Recognition of ribosomal protein bL9 by a helical minibinder

The site on large ribosomal subunit protein bL9 from Planctomycetota posed a mixed chemical problem. Its strands presented nonpolar side chains and backbone groups beside loops rich in glutamate, so a partner had to cover a hydrophobic surface while accommodating the charges around it. All structures and outcomes here were model predictions, and experiments might show otherwise.

Target sequence: MKVLELLLVQDVPKLGRKGEIVKVKNGYGRNFLLPNKMASTVTKESLRQLEVEKKRQLQLELAKKEELKKMAKVLEVSTCNIEIKANEEGKLFGSISYATISEVFQKMGFDVKAEDIELEDASRYPIKELGIFPIQIRLHPEITAKGKVWVVPETES

Starting binder: SRERMEELRREFEELMRELREEAKKEPKSTRRWVKIFEQMFEMVAKNLRPEDMEGLRRFVERIAKRIKSKKLRELMEELFQILAEMAEAAQ

Modelled complex:
């Protein structure tokens, strides 16, 4: 007859999301949700703890975004140099891929993956010539760094 | 200065013209390296940023080592200096 009102402490498919108050049959709540720590009783304390956790998560997300914005600014002024053999017409004997560019950034201390790099002019990929190649590096769906790859000839010795 | 920038751009174009004329006196391989130099400098001149000057300096040094003509190397250095001044003036 009566339902049990519970606060979800994790997402439960087809029932609700973490932080929602749901009404469930007493047996389901007492014998499944509560013992498995999928929900808790609705009290002033449980609601207060949920609010504290939400504020903590928000602060972590904001701090992460700020760190990525700082990384984007550093990437935009950093020089990605690739020294490679080229013929007298400035053509490479091979090509430069996003994997190679990622490796250079990783050696510079940036955790940049190949799938997050894109030439601004896609028709110039793969890189087969000397030059300056503007790129975009996606650090976050809302944060993109604009950089350049400098492909220069090796020192002749 | 807007006036200073216009002076620097005029000097840049004059030196580029002189570079092209001097390159005509050189073997085919040298002319091709000068062409690469021209393309890089025109690209940088279109979007002047002070942070690009260190990379450009390294590039100039690498291309210049492949050029035997002293006059061409001197023109390349003058062009670098002009772009550096243009980048400062653009701030």
């Amino acid at each position: 007859m009566k339902v049990l009102e519970l606060l979800l402490v994790q997402d439960v498919p087809k029932l609700g999301r973490k932080g929602e108050i749901v009404k469930v049959k007493n047996g389901y709540g007492r014998n499944f949700l509560l013992p498995n720590k999928m929900a808790s009783t609705v009290t002033k304390e449980s609601l207060r703890q949920l609010e504290v956790e939400k504020k903590r998560q928000l602060q972590l997300e904001l701090a992460k975004k700020e760190e990525l914005k700082k990384m984007a600014k550093v990437l935009e002024v950093s020089t990605c140099n690739i020294e490679i053999k080229a013929n007298e017409e400035g053509k490479l004997f091979g090509s430069i891929s996003y994997a190679t560019i990622s490796e250079v950034f990783q050696k510079m201390g940036f955790d940049v993956k190949a799938e997050d790099i894109e030439l601004e002019d896609a028709s110039r990929y793969p890189i087969k010539e000397l030059g300056i190649f503007p790129i975009q590096i996606r650090l976050h769906p809302e944060i993109t760094a604009k950089g350049k790859v400098w492909v220069v000839p090796e020192t002749e010795s | 200065s807007r006036e200073r920038m216009e002076e620097l751009r005029r000097e840049f174009e004059e030196l580029m013209r002189e570079l092209r004329e001097e390159a005509k006196k050189e073997p085919k391989s040298t002319r091709r390296w000068v062409k690469i130099f021209e393309q890089m400098f025109e690209m940088v001149a279109k979007n002047l940023r002070p942070e690009d000057m260190e990379g450009l300096r390294r590039f100039v040094e690498r291309i210049a080592k492949r050029i035997k003509s002293k006059k061409l190397r001197e023109l390349m250095e003058e062009l670098f200096q002009i772009l550096a001044e243009m980048a400062e003036a653009a701030q």

The 91-residue binder approached with its second and third helices. Helix 2 ran from the target's Glu88 and Glu89 to Ile132, while helix 3 crossed Lys148, Trp150, Val152 and Pro153. Throughout, residues numbered below 70 are the binder's and those above 70 the target's. Each mutant was compared with the parent sequence, the best design up to that point.

1. When p.Glu51Arg/p.Arg62Gln was introduced into the parent sequence, predicted binding declined. In helix 3, Glu51 had only grazed the target, whereas Arg62 had formed a salt bridge with Glu83 and hydrogen bonds to Thr155 and the Pro153 backbone. Shorter, neutral glutamine cannot form that salt bridge, a plausible cost, but the mutant had no reliable docked structure to confirm it.

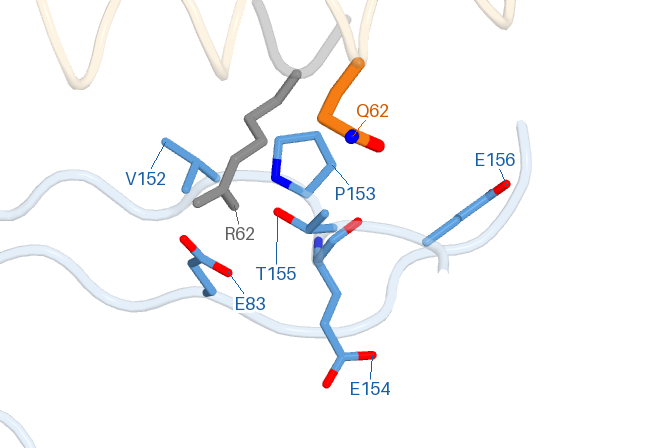
Binder substitution p.Arg62Gln near target Glu83, Pro153 and Thr155, with the old side chain gray, the new one orange and target residues blue. Dashes in these pictures mark polar contacts in a single prediction; only those that persist from model to model count as bonds in the text.

2. p.Arg32Lys/p.Ile36Asn/p.Met40Tyr/p.Asp52Gln greatly weakened predicted binding, and the mutant could not be placed with confidence. Met40 had rested on the target's Gly131, Ile132 and Trp150, and Asp52 had paired with Lys148. A bulky ring at 40, a polar group at 36 and the lost charge at 52 were all possible liabilities.

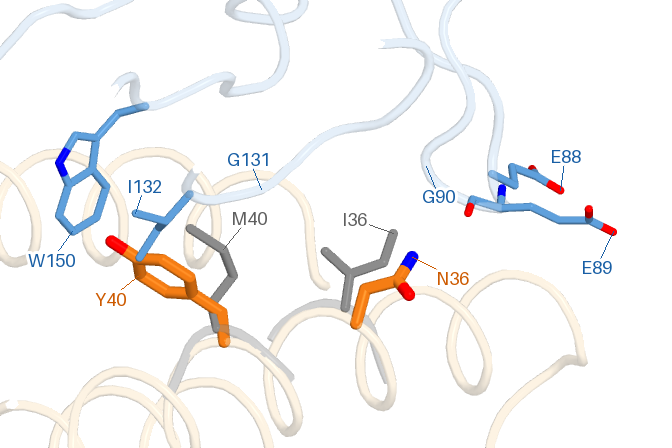
p.Met40Tyr and p.Ile36Asn laid onto the parent's pose, near target Gly90, Gly131, Ile132 and Trp150.

3. Taken as a set, p.Ser29Ala/p.Arg32Lys/p.Met43Tyr/p.Gly55Asp appeared to favor binding in the model. In helix 2, Tyr43 extended methionine's contact with Ile132 to Pro134 and Lys148, Lys32 kept the salt bridge to Glu89, and Ala29 eased away from Glu88. In helix 3, Asp55 lay against Trp150, which glycine had hardly reached. Broader coverage of the strands may have helped, though no substitution was isolated. This mutant became the parent sequence.

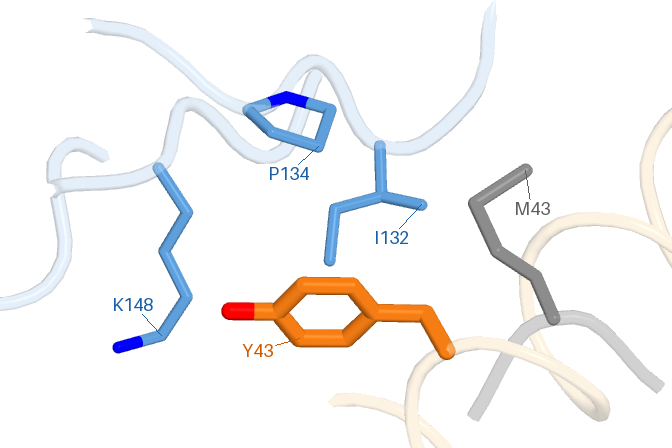
p.Met43Tyr beside target Ile132, Pro134 and Lys148.

4. p.Ala29His/p.Arg58Gln/p.Arg62Met/p.Arg66Leu on the target: probable severe impairment, by prediction. No dependable complex emerged. Helix 3 gave up three arginines, of which Arg62 had paired with Glu83 and Arg66 with Glu156. Neutral replacements presumably suited this acidic edge poorly.

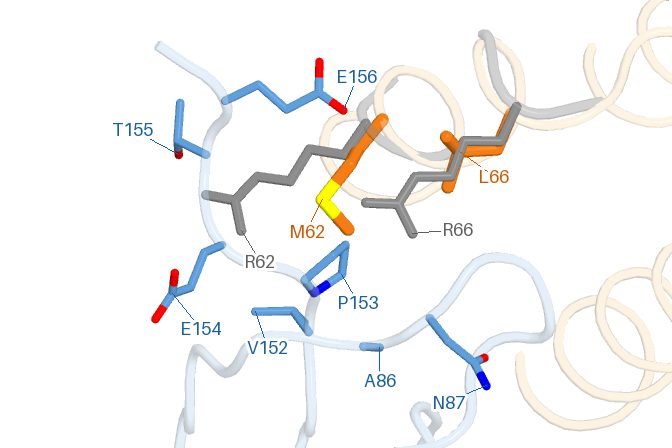
p.Arg62Met and p.Arg66Leu laid onto the parent's pose, near target Pro153, Glu154, Thr155 and Glu156.

5. For this binder, p.Met40Val helped predicted binding greatly. Valine touched the same target residues as methionine: Gly131, Ile132 and Trp150. Elsewhere, binder Trp33 regained contact with Pro153, Leu56 regained Trp150, and Arg58 hydrogen-bonded to Asn81. The compact side chain may have let both helices seat more closely. The substitution was carried forward.

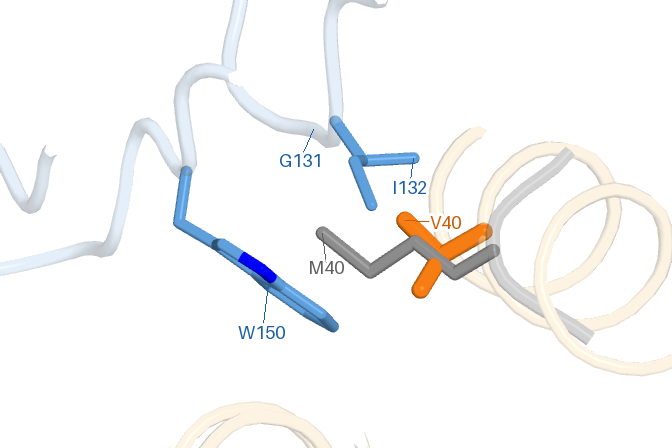
p.Met40Val against target Gly131, Ile132 and Trp150.

6. The p.Ala29Asn/p.Ile36Trp/p.Val40Tyr/p.Tyr43Trp mutant was predicted to be a much weaker binder than the parent sequence. Trp36 kept isoleucine's partners, Trp43 traded Pro134 for Lys148 and Trp150, and Tyr40 added hydrogen bonds to the backbone of Gly131 and Val151. Meanwhile, binder Trp33, Asp52 and Arg58 each lost a contact. Three enlarged side chains on helix 2 may have disturbed the fit more than the new bonds could repay.

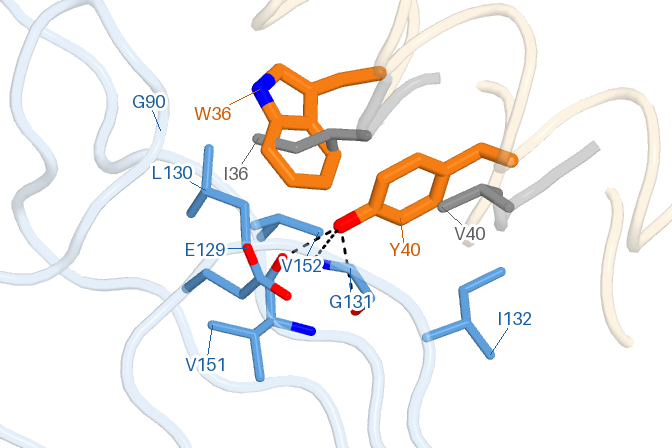
p.Val40Tyr and p.Ile36Trp near target Gly90, Leu130, Gly131 and Val151.

7. When p.Phe59Tyr was introduced into helix 3, modelled binding declined. The ring still lay on the target's Gly131, Trp150 and Val152, and its hydroxyl reached the Gly131 backbone, but binder Leu56 lost Trp150. Burying a hydroxyl means stripping away its water, a cost that the hydrogen bond may not have covered.

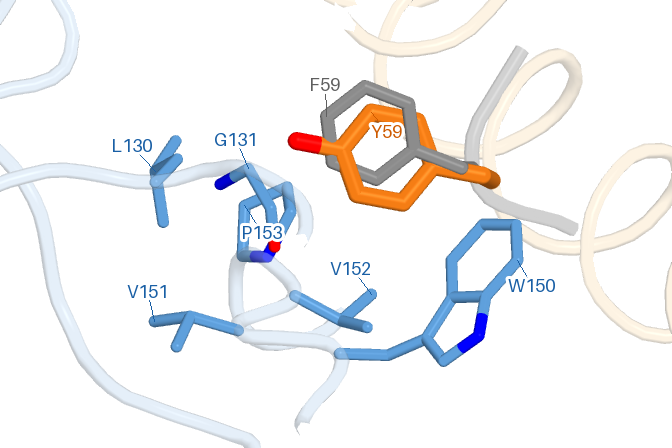
p.Phe59Tyr among target Gly131, Trp150 and Val152.

8. p.Lys32Glu/p.Leu56Lys sharply weakened predicted binding and left the binder's position uncertain. Lys32 had touched the target's Glu89, and Leu56 its Trp150. The first substitution would set like charges together and the second put a charge in a hydrophobic contact; either could have been responsible.

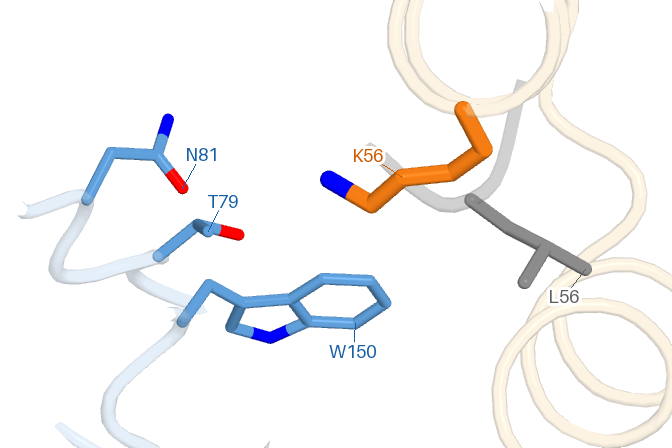
p.Leu56Lys near target Thr79, Asn81 and Trp150.

9. Taken on its own, p.Phe59Val appeared to disfavor binding in the model. Valine retained Trp150 and Val152 but fell short of Gly131, and binder Ile36, Val40 and Asp52 also lost contacts, although Gln39 gained a hydrogen bond to the Ile132 backbone. Together with the tyrosine result, this suggested that position 59 needed both bulk and a wholly nonpolar side chain.

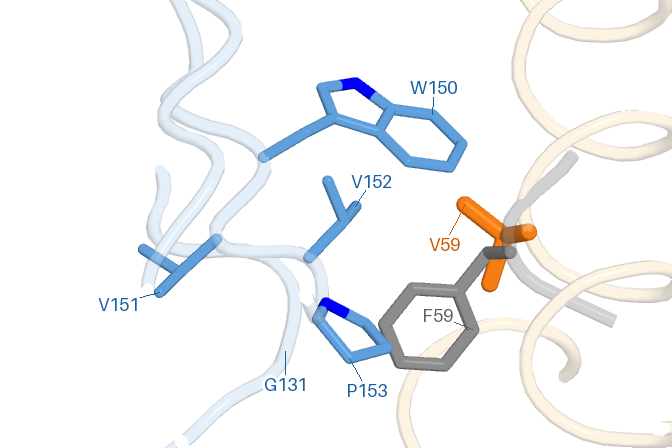
p.Phe59Val near target Gly131, Trp150 and Val152.

10. p.Glu51Phe/p.Asp52Glu/p.Arg58Tyr/p.Arg62Ser on the target: probable impairment, as computed. Phe51 still touched Val77, Glu52 preserved the salt bridge to Lys148, and Tyr58 hydrogen-bonded to Glu83 instead of Asn81. Ser62, however, kept only a contact with Pro153, losing arginine's salt bridge and hydrogen bonds, and binder Arg66 parted from Glu156. The loss of these polar anchors was a likely cause.

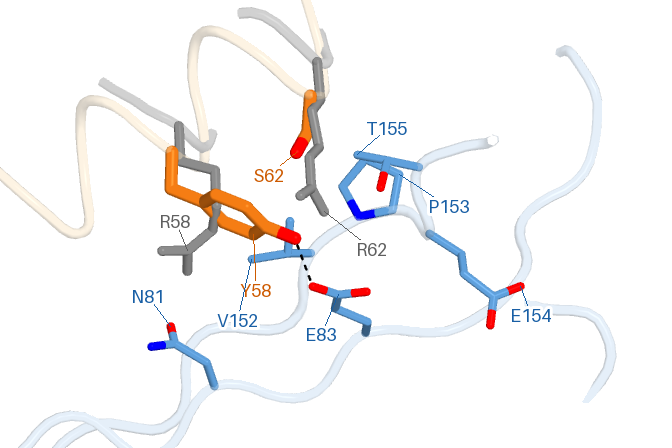
p.Arg62Ser and p.Arg58Tyr near target Asn81, Glu83, Pro153 and Thr155.

11. For this binder, p.Gln39Tyr was about neutral in predicted binding. Gln39, in helix 2, had no lasting partner, whereas tyrosine leaned on the target's Arg124. This peripheral contact evidently added little, and the parent sequence was retained.

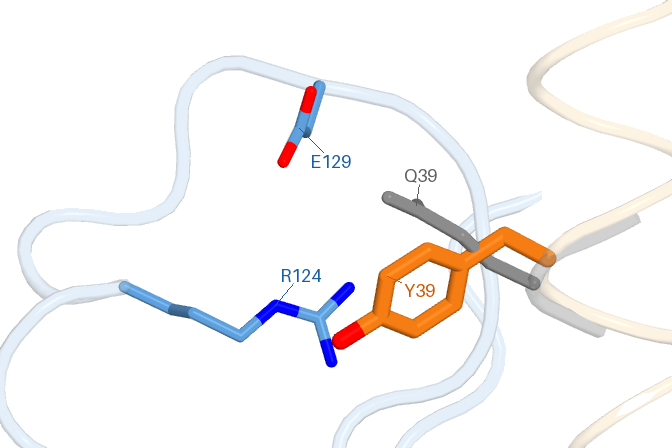
p.Gln39Tyr near target Arg124 and Glu129.

12. The p.Lys28Arg/p.Tyr43Leu mutant differed little from the parent sequence in predicted binding and was not adopted. Arg28 formed a salt bridge with Glu89, which lysine had only brushed, and Leu43 covered Ile132 and Pro134 as tyrosine had. Unless the effects cancelled, the exposed ion pair was worth little and position 43 did not require a ring.

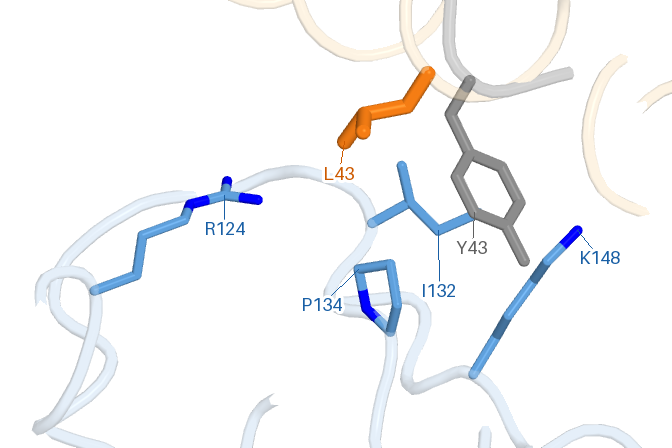
p.Tyr43Leu near target Ile132 and Pro134.

13. When p.Lys32Phe/p.Glu51Arg was introduced, predicted binding fell. Phe32 still touched Glu89 but offered it no positive charge. Arg51 added a hydrogen bond to the Val77 backbone, while binder Asp52, Phe59 and Arg62 lost contacts with Lys148, Gly131 and Thr155, respectively. A gain at the rim may thus have come at the expense of helix 3's fit.

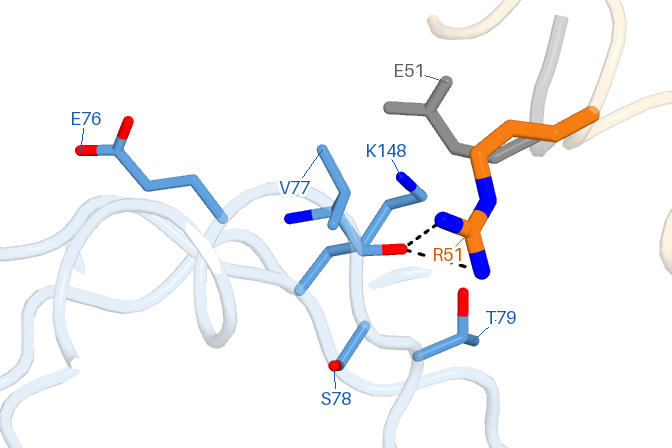
p.Glu51Arg near target Glu76, Val77 and Lys148.

14. p.Trp33Leu/p.Arg49Leu strengthened predicted binding. Leu33 lay against Glu88 and Glu89, giving up tryptophan's hydrogen bond to the Glu88 backbone and its reach to Gly90, Leu130 and Pro153. Binder Ala29 settled on Glu89, and Arg66 hydrogen-bonded to the backbone of Ala86 and Asn87. Leu49, in the loop between the helices, scarcely met Lys148 but removed a like charge from its vicinity. Closer seating of the acidic loop or reduced repulsion could explain the gain. The pair entered the parent sequence.

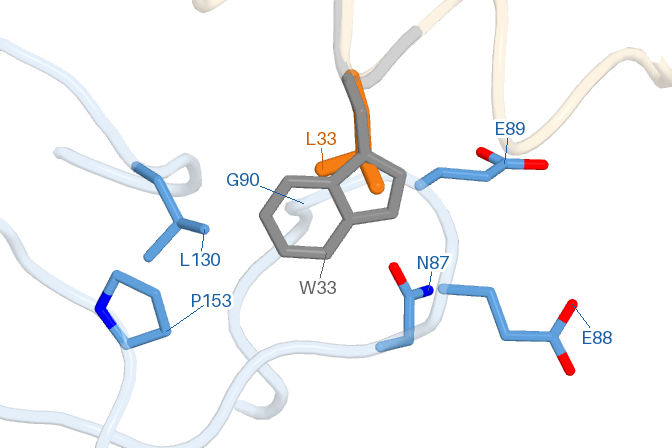
p.Trp33Leu near target Glu88, Glu89, Leu130 and Pro153.

15. Taken together, p.Tyr43Lys/p.Asp52Tyr/p.Arg58Glu/p.Arg62Gln appeared strongly to disfavor binding in the model, which found no convincing arrangement. The substitutions removed the salt-bridge partners of the target's Lys148 and Glu83, brought a charge to Ile132 and Pro134, and added an acid near the acidic edge. Their individual costs could not be separated.

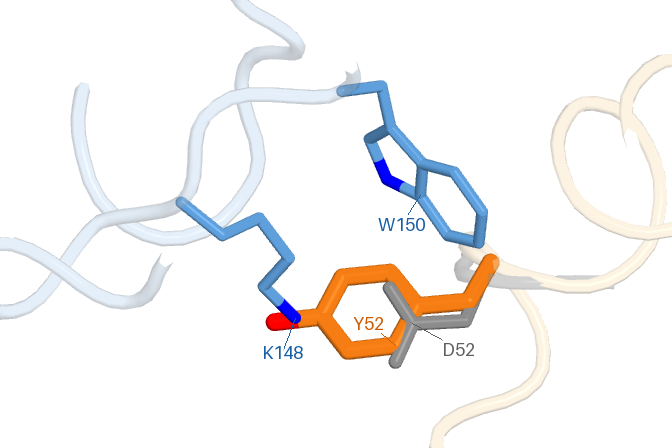
p.Asp52Tyr laid onto the parent's pose, near target Lys148 and Trp150.

16. p.Lys28Gln on the target: probably no real change, by prediction. Lysine's glancing contact with Glu89 disappeared without evident cost, consistent with a minor role for this position. The parent sequence stood.

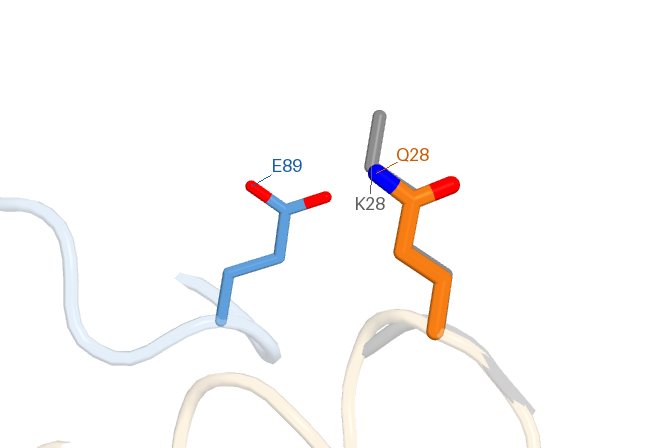
p.Lys28Gln near target Glu89.

17. For this binder, p.Glu51Gln left predicted binding essentially unchanged and was not kept. Both side chains merely skimmed the target's Glu76 and Val77, so the negative charge here seemed dispensable.

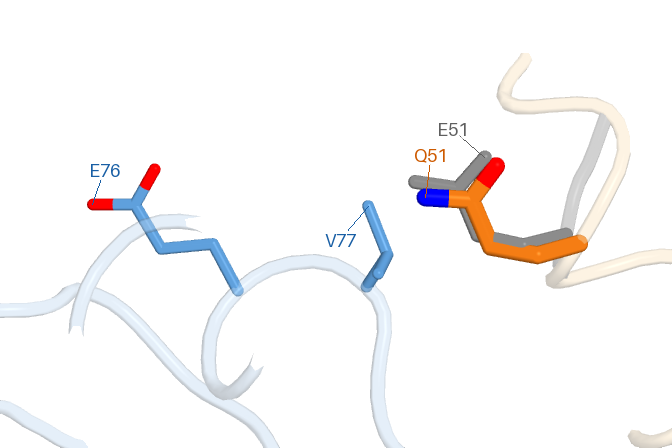
p.Glu51Gln near target Glu76 and Val77.

The best design combined mutants 3, 5 and 14, giving p.Ser29Ala/p.Arg32Lys/p.Trp33Leu/p.Met40Val/p.Met43Tyr/p.Arg49Leu/p.Gly55Asp. Its interface was modelled with confidence, and its predicted binding far exceeded that of the starting binder.

Final binder: SRERMEELRREFEELMRELREEAKKEPKATRKLVKIFEQVFEYVAKNLLPEDMEDLRRFVERIAKRIKSKKLRELMEELFQILAEMAEAAQ

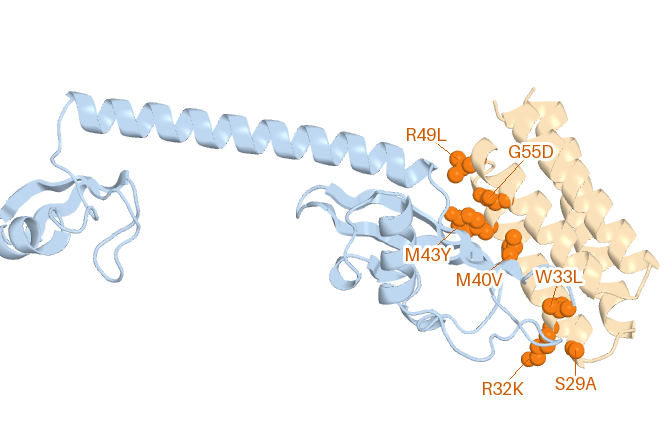
The final complex, with the target pale blue, the binder pale orange and side chains that differ from the start as orange spheres.

The predictions favored a closely fitted nonpolar center over the target's Gly131, Ile132 and Trp150. The clearest evidence supported compact valine at binder position 40 and phenylalanine at 59, where both a hydroxyl and a smaller side chain fared worse. Around them lay Ile36, Leu56 and a hydrophobic residue at 43, either tyrosine or leucine.

At the edges, the favored arrangement placed Arg62 against Glu83 and the Pro153 backbone, Arg66 by the backbone of Ala86 and Asn87, an acid at 52 opposite Lys148, and Asp55 by Thr79 and Trp150. Ala29, Lys32 and Leu33 met the acidic loop, and position 49 was uncharged. These preferences were less certain because they rested on combined substitutions. Positions 28, 39 and 51 tolerated some changes without benefit. The models argued against crowding helix 2 with large rings, putting charges on the hydrophobic patch, removing the salt-bridge partners, or pursuing extra hydrogen bonds at the cost of central packing.